Engineer: The target is a SpoU-type tRNA/rRNA methyltransferase domain-containing protein from Candidatus Roizmanbacteria, possibly just one domain of it.

Target sequence: MSFARTLRKGAVEKGTITQQNKFVLILDNVYDTFNVGGMYRVADAAGIQKIYHCGDTPLPIEKNVVNNKIARASVGLYQYISWEHQNDTEQLIRMLKQQGFTIIALEQDARSIPFDQYTPTNSPIALIAGNETFGIDKQVVNKADVVVELPMFGINKSVNVVVATGIVAYYIRRSLNHGM

Starting minibinder, 66 residues: ERVVSRSDLSKEQRRRLYEFYQKYLADIGRSADETEALLERAAREASGEEAEAARIALRMIRRKRR

Folding the sequences together gives this model.
């Protein structure tokens, strides 16, 4: 009987964060609790240290009540990965840019390039994911430094936002590690 | 055509859009065409607040598709 979560061999426990590993995720009005919880699994795998729940994105805990759908979909990872609410995504972007973050929006847009044609810099990275139906608000996309898309090769115009974020986040993580 | 952004919406409109999403769009896999068809039907047939939410959602997805 386990009384504590078994950590991956060599894992860094919550609270041990270095400046060289600053990679954060911004959820711009992601409404589906299943997708919100799934983003925590992406964050754990890609070494994302913090998730910003922007606008009306549901929270893992609100008024001291755990959102059970998010808790289950995250497999409890909301307890290990730092998160906070931000009312205004544009204001958050301004703050992060002032701290030296490169802001990357994952969106199909006139400015977008295929994600694998972008080469991450050594700066801290903030990746924005949006609503599955509505995408990222246009004014937020306009403030991003880079807009990337996941090229689609089949019948569907897009994949689930958690899947797309996972592919792009892992590419960014791998690229940052190789650039060292 | 006027672009609709979430920043153009009042707090009440955002709440109605969120509730509409949870009722009709969440947890259900749909293509973009199926989503648009659902929204067009809701805009035509639903009661006041839901019809307004559907119309807002339609403008947002059509802006994105251009």
């Amino acid at each position: 009987m386990s009384f504590a979560r078994t950590l991956r061999k060599g894992a860094v426990e919550k609270g041990t964060i270095t400046q060289q590993n600053k990679f954060v995720l911004i959820l711009d009005n992601v409404y589906d609790t299943f997708n919100v919880g799934g983003m925590y699994r992406v964050a754990d795998a890609a070494g994302i240290q913090k998730i910003y729940h922007c606008g009306d994105t549901p929270l893992p805990i609100e008024k001291n009540v755990v959102n059970n759908k998010i808790a289950r979909a995250s497999v409890g990872l909301y307890q290990y990965i730092s998160w906070e609410h931000q009312n205004d995504t544009e204001q958050l972007i301004r703050m992060l840019k002032q701290q030296g973050f490169t802001i990357i929006a994952l969106e199909q847009d006139a400015r977008s390039i295929p994600f694998d044609q972008y080469t991450p810099t050594n700066s801290p990275i903030a990746l924005i994911a949006g609503n599955e139906t509505f995408g990222i608000d246009k004014q937020v996309v306009n403030k991003a430094d880079v807009v990337v898309e996941l090229p689609m090769f089949g019948i569907n115009k897009s994949v689930n936002v958690v899947v797309a974020t996972g592919i792009v986040a892992y590419y960014i993580r791998r690229s940052l590690n190789h650039g060292m | 055509e006027r672009v609709v952004s979430r920043s153009d919406l009042s707090k009440e409109q955002r709440r109605r859009l969120y509730e509409f999403y949870q009722k009709y769009l969440a947890d259900i896999g749909r293509s973009a065409d199926e989503t648009e068809a659902l929204l067009e039907r809701a805009a035509r047939e639903a009661s006041g607040e839901e019809a307004e939410a559907a119309r807002i959602a339609l403008r947002m997805i059509r802006r994105k598709r251009r």

Where does the binder sit?

Analyst: Mostly against target loops, around Y31 and D32 and from N131 to D137. All structures and binding outcomes here are computed, not measured.

Engineer: What does I61S/R65Q do in the binder's helix 3?

Analyst: It is predicted to bind far more weakly than the start. I61 packs against target T133 and F134, while R65 has no steady partner. The mutant has no reliable placement, so lost packing is only a possible cause.

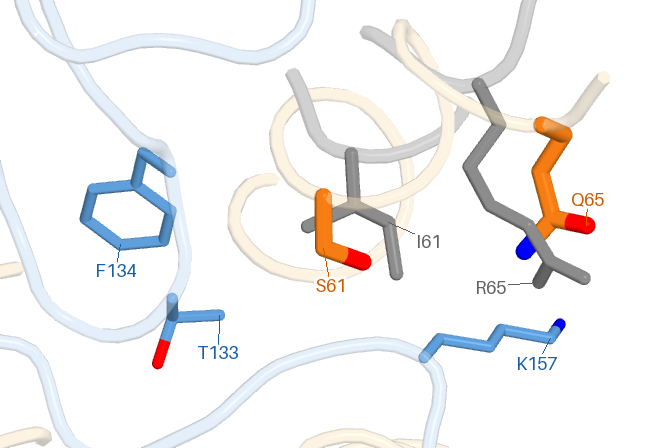
I61S/R65Q, with old side chains gray, new ones orange and target T133, F134 and K157 blue. Each close-up shows one of several predicted models, with close polar atoms joined by dashes; the description keeps to bonds found in a majority of the models.

Engineer: And R14N/Y21N, in helix 1?

Analyst: Predicted affinity is much lower. R14 only grazes target D56, but Y21 lies against target Y31 and F134. Losing that ring may be the larger cost, though the mutant cannot be placed with confidence.

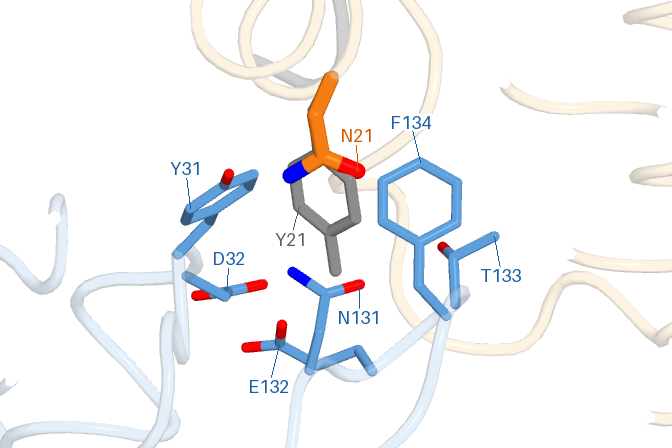
Y21N beside target Y31, D32 and N131 to F134.

Engineer: What about Y18F in helix 1 with R63K/K64Y/R65M in helix 3?

Analyst: That scores far below the start. Y18 rests on target Y31, and K64 forms a salt bridge with target E107 that tyrosine cannot make. R63 and R65 contribute little contact. No clear pose emerges, and the four effects cannot be separated.

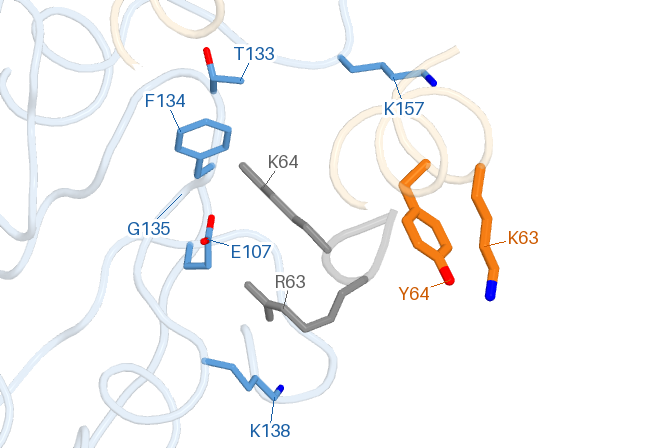
K64Y/R63K laid onto the earlier pose, near target E107, F134 and K138.

Engineer: How does Y18P/A57L fare?

Analyst: It is predicted to be deleterious, and its pose is uncertain. Proline removes the ring against target Y31 and may distort helix 1. In helix 3, leucine may crowd the spot where A57 meets target F134.

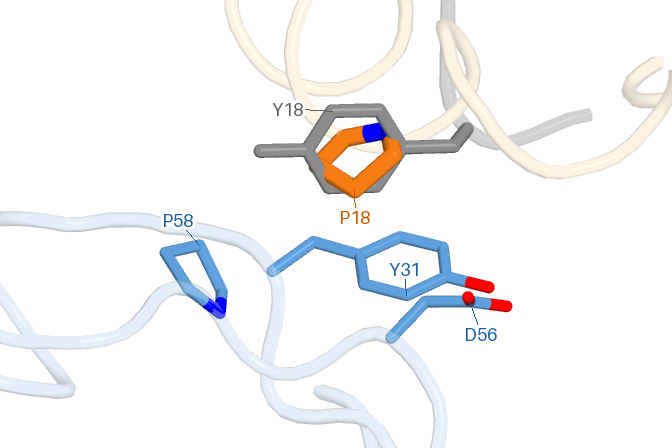
Y18P near target Y31, D56 and P58.

Engineer: What of R6M/I61V, in the N-terminal loop and helix 3?

Analyst: This mutant is predicted to bind more tightly and becomes the working design. M6 keeps the backbone hydrogen bond to target D137 and trades packing on target N29 for F134. V61 keeps target F134 but loses T133. Binder K64 also settles against that ring, so burying it may outweigh the lost K64 salt bridge and a lost backbone bond from binder D27 to target D32.

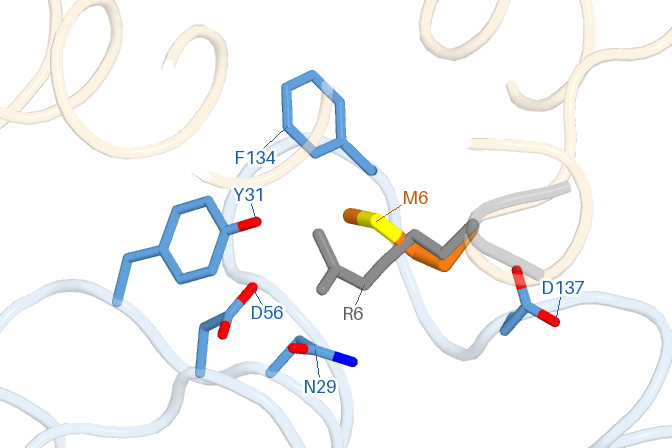
R6M among target N29, F134 and D137.

Engineer: Suppose we add Y18M/D27W, reaching the loop after helix 1?

Analyst: Predicted affinity is lower. M18 still meets target Y31. W27 gives up a salt bridge to target K69, but hydrogen-bonds to target D32 and T33 and packs against F34 and K69. These contacts do not readily explain the decline.

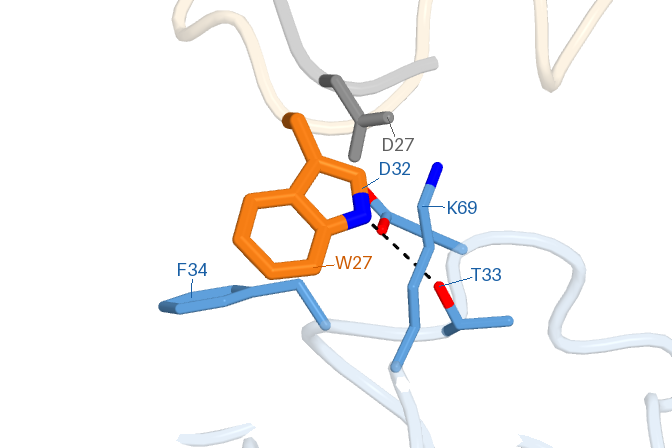
D27W with target D32, T33, F34 and K69.

Engineer: And M60L/R63Q, in helix 3?

Analyst: The pair is predicted to be beneficial and is carried forward. L60 covers target F134 as methionine does, while Q63 drops arginine's glancing contacts. Binder S5 gains packing on target Q139, and M6 leaves target F134. Leucine may fit better, but neither mutation is isolated.

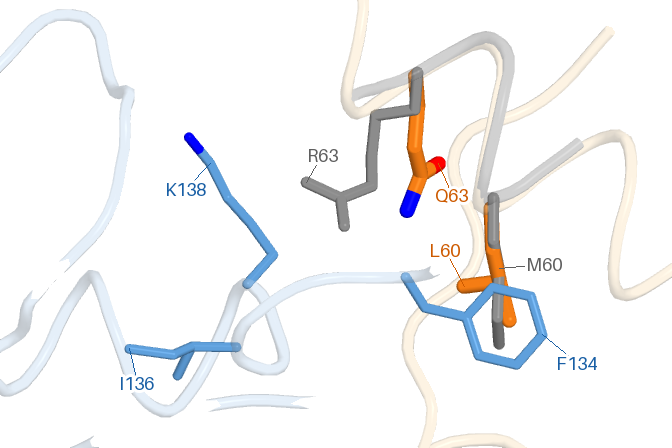
R63Q/M60L near target F134, I136 and K138.

Engineer: What happens with S5T/Y18F/A57V/K64V?

Analyst: It scores far below the working design, with no dependable pose. Beforehand, S5 hydrogen-bonds to target D137, Y18 meets target Y31 and P58, A57 touches target F134, and K64 again pairs with target E107. Losing that charge or crowding position 57 could be responsible.

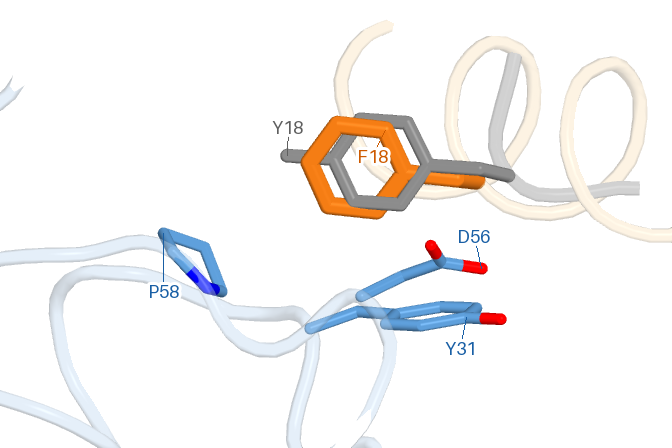
Y18F beside target Y31, D56 and P58.

Engineer: How about Q13E/Y18V, both in helix 1?

Analyst: It is predicted to be neutral, so the working design stays. Position 13 has no steady contact either way. V18 keeps target Y31 and exchanges P58 for D56, suggesting that position 18 can do without a ring.

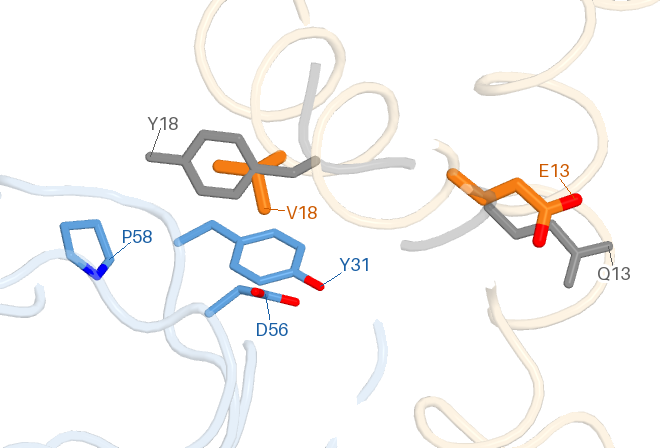
Y18V/Q13E with target Y31, D56 and P58.

Engineer: And Y18F/L25R, on the same helix?

Analyst: Predicted affinity is about the same, and neither mutation is kept. F18 reproduces tyrosine's packing. Where L25 skims target T133, R25 forms a salt bridge with target D32, without evident net benefit.

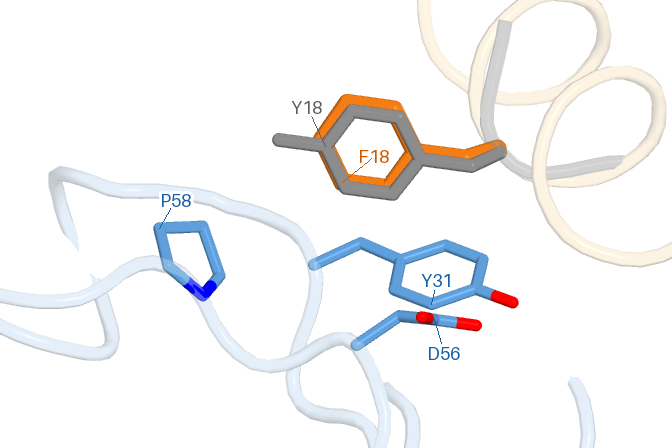
Y18F near target Y31, D56 and P58.

Engineer: What if the pair is M6A/Y18F?

Analyst: That is predicted to bind much more weakly, with no trustworthy placement. Alanine removes most of a side chain that lies against target N29 and D137. Since Y18F is tolerated alongside L25R, M6A is the likelier cause.

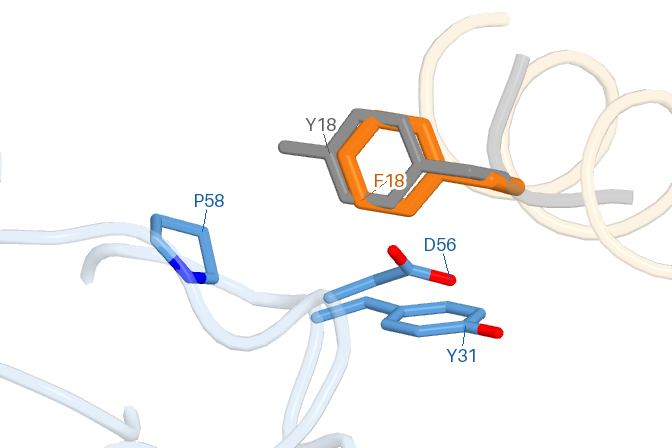
Y18F shown with target Y31, D56 and P58.

Engineer: What does M6Q/R14N give?

Analyst: It scores below the working design. Q6 retains the backbone bond to target D137 and adds a hydrogen bond to target Y31. However, R14 bridges to target D56 in the working design, and the shorter, uncharged N14 hardly reaches it, which may explain the loss.

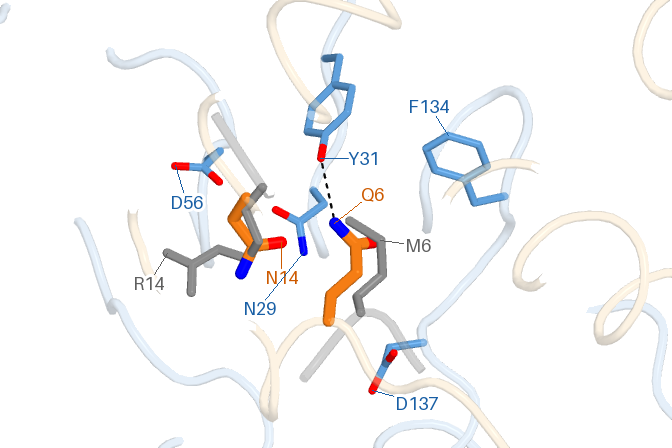
M6Q/R14N among target N29, Y31, D56 and D137.

Engineer: And L17R/Y21F/A57R/L60A, across helices 1 and 3?

Analyst: It is predicted to be strongly deleterious, and its pose is unresolved. L17, A57 and L60 all surround target F134, while Y21 hydrogen-bonds to target E132. Phenylalanine cannot make that bond, and the arginines and shortened residue 60 plausibly spoil the nonpolar pocket.

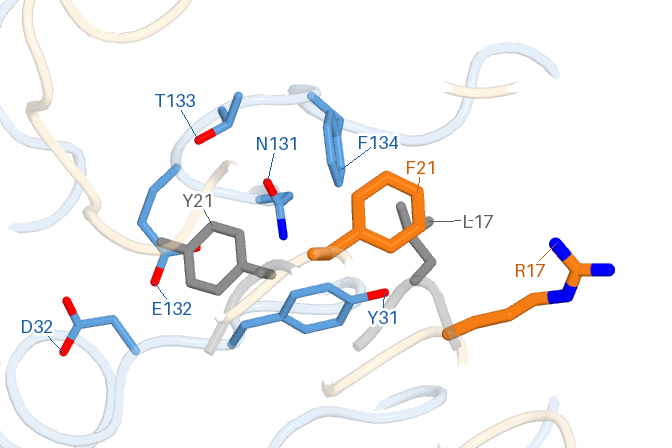
Y21F/L17R laid onto the earlier pose, near target Y31, E132 and F134.

Engineer: Where does Y18F/V61D land?

Analyst: It scores about level with the working design and is not adopted. F18 preserves the old packing, while residue 61 shifts from target F134 to T133. Tolerance of aspartate suggests this position lies at the pocket's rim.

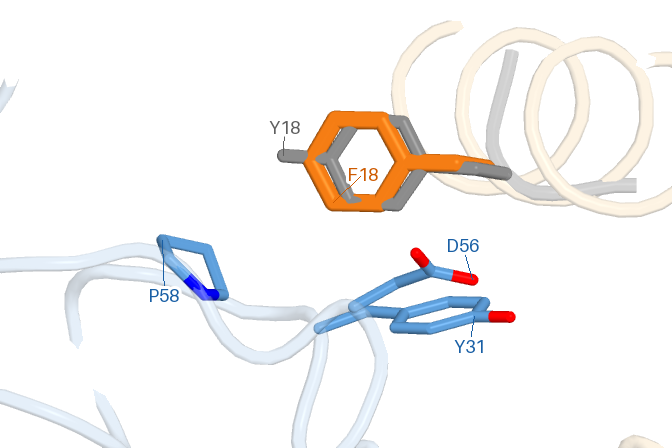
Y18F alongside target Y31, D56 and P58.

Engineer: What about S7H/Q22I, in the N-terminal loop and helix 1?

Analyst: Predicted affinity is far lower, and no convincing pose appears. S7 hydrogen-bonds to target Q139, and Q22 to the backbone of target Y31. Isoleucine's side chain cannot form such a bond, and histidine may be too bulky to replace serine.

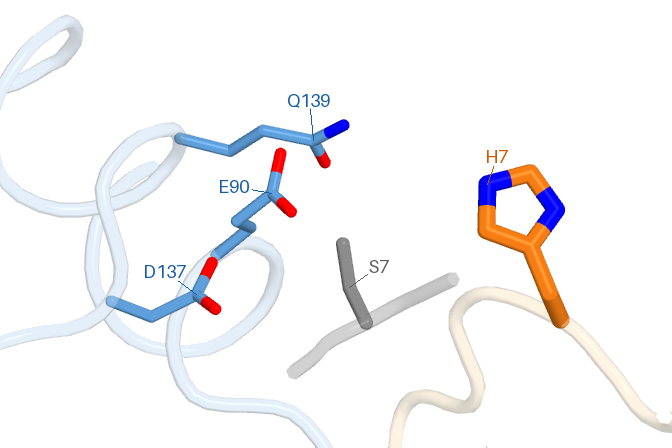
S7H laid onto the earlier pose, near target E90, D137 and Q139.

Engineer: And S5I/K64R, at opposite ends of the binder?

Analyst: This is predicted to bind more tightly and becomes the working design. I5 loses serine's hydrogen bond to target D137 but still packs against Q139. R64 keeps lysine's contacts with target E107, F134 and G135 and adds a hydrogen bond to the T133 backbone. Its broader charged group may help, though I5 could contribute too.

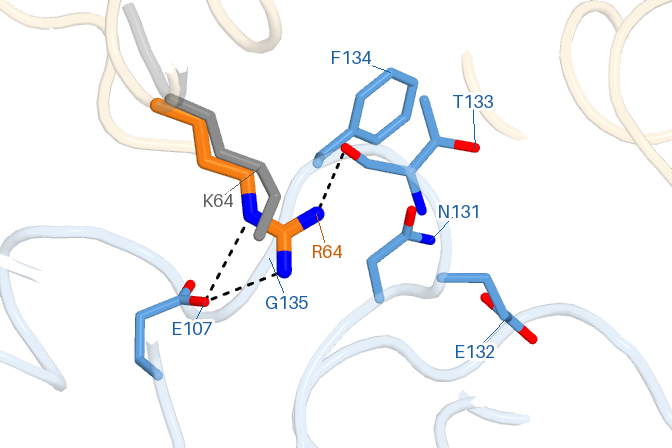
K64R with target E107 and N131 to G135.

Engineer: How does Y18V/Y21F/D27G/A43V compare?

Analyst: It scores above the working design, and all four mutations are kept. V18 adds target D56 to its Y31 contact. F21 loses the hydrogen bond to target E132 but packs against Y31, D32, E132 and F134. G27 removes a negative charge near target D32 and bonds to it through the backbone, plausibly easing repulsion. V43, in helix 2, has no steady target contact. No single mutation can take the credit.

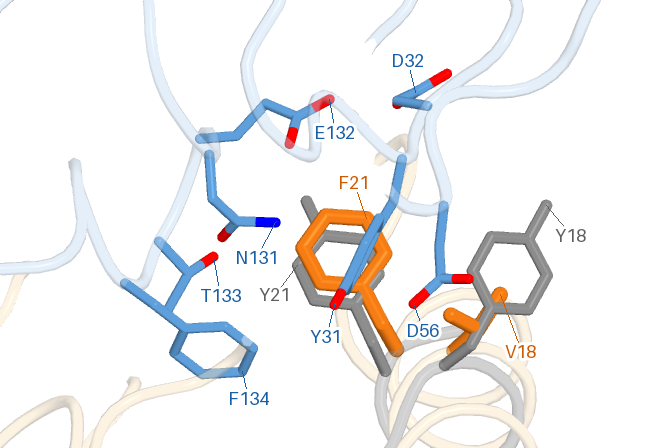
Y21F/Y18V among target Y31, D32, D56, E132 and F134.

Engineer: What does L17F/V61I do in helices 1 and 3?

Analyst: It is predicted to bind far more weakly. Both residues keep target F134, with F17 adding target Y31 and I61 adding T133. Yet I5 loses target Q139, and M6 loses target F134 and its backbone bond to D137. The extra bulk may displace the binder's N-terminal loop.

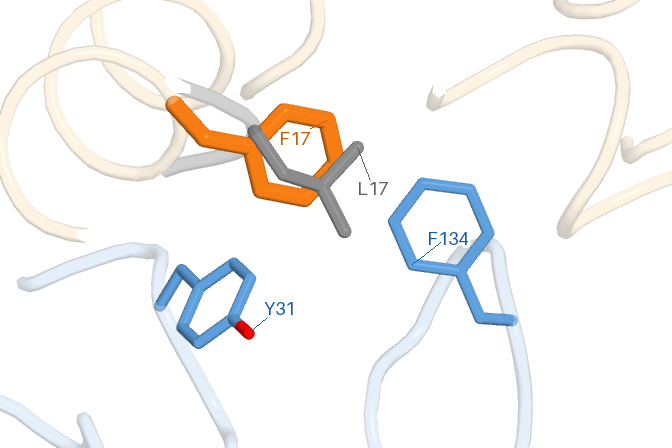
L17F beside target Y31 and F134.

Engineer: Which design comes out best overall?

Analyst: The one carrying S5I/R6M/Y18V/Y21F/D27G/A43V/M60L/I61V/R63Q/K64R. Its predicted affinity is far higher than the start's, and its interface is modelled with confidence.

Final sequence: ERVVIMSDLSKEQRRRLVEFFQKYLAGIGRSADETEALLERAVREASGEEAEAARIALRLVRQRRR

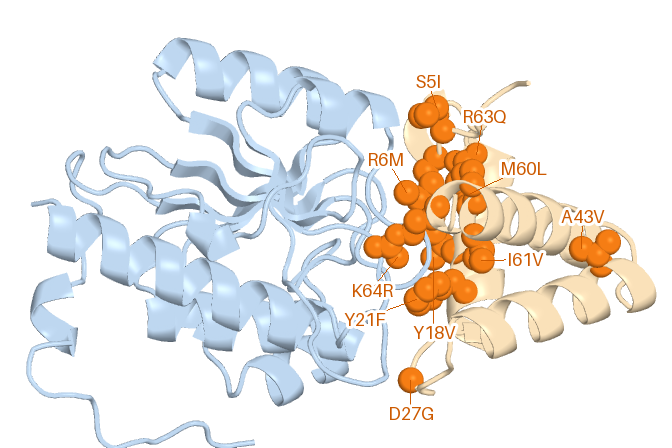
The final complex, with the target pale blue, the binder pale orange and side chains that differ from the start as orange spheres.

Engineer: So what does this target want from a binder?

Analyst: The predictions favor a nonpolar pocket around target F134, built from binder M6, L17, F21, L25, A57, L60 and V61. Position 21 suits an aromatic ring that also reaches target Y31, while position 18 accepts valine or an aromatic.

Around that pocket, they favor polar anchors: the backbone of binder residue 6 to target D137, S7 to target D137 and Q139, R14 to target D56, Q22 to the target Y31 backbone, and R64 to target E107. Glycine at binder position 27 appears to suit the approach to target D32.

They disfavor combinations that put arginine or extra bulk into the pocket, cut back residues 6 or 21, place proline in helix 1, or remove the anchors. These preferences are inferred from grouped mutations, and added contacts alone do not guarantee higher predicted affinity.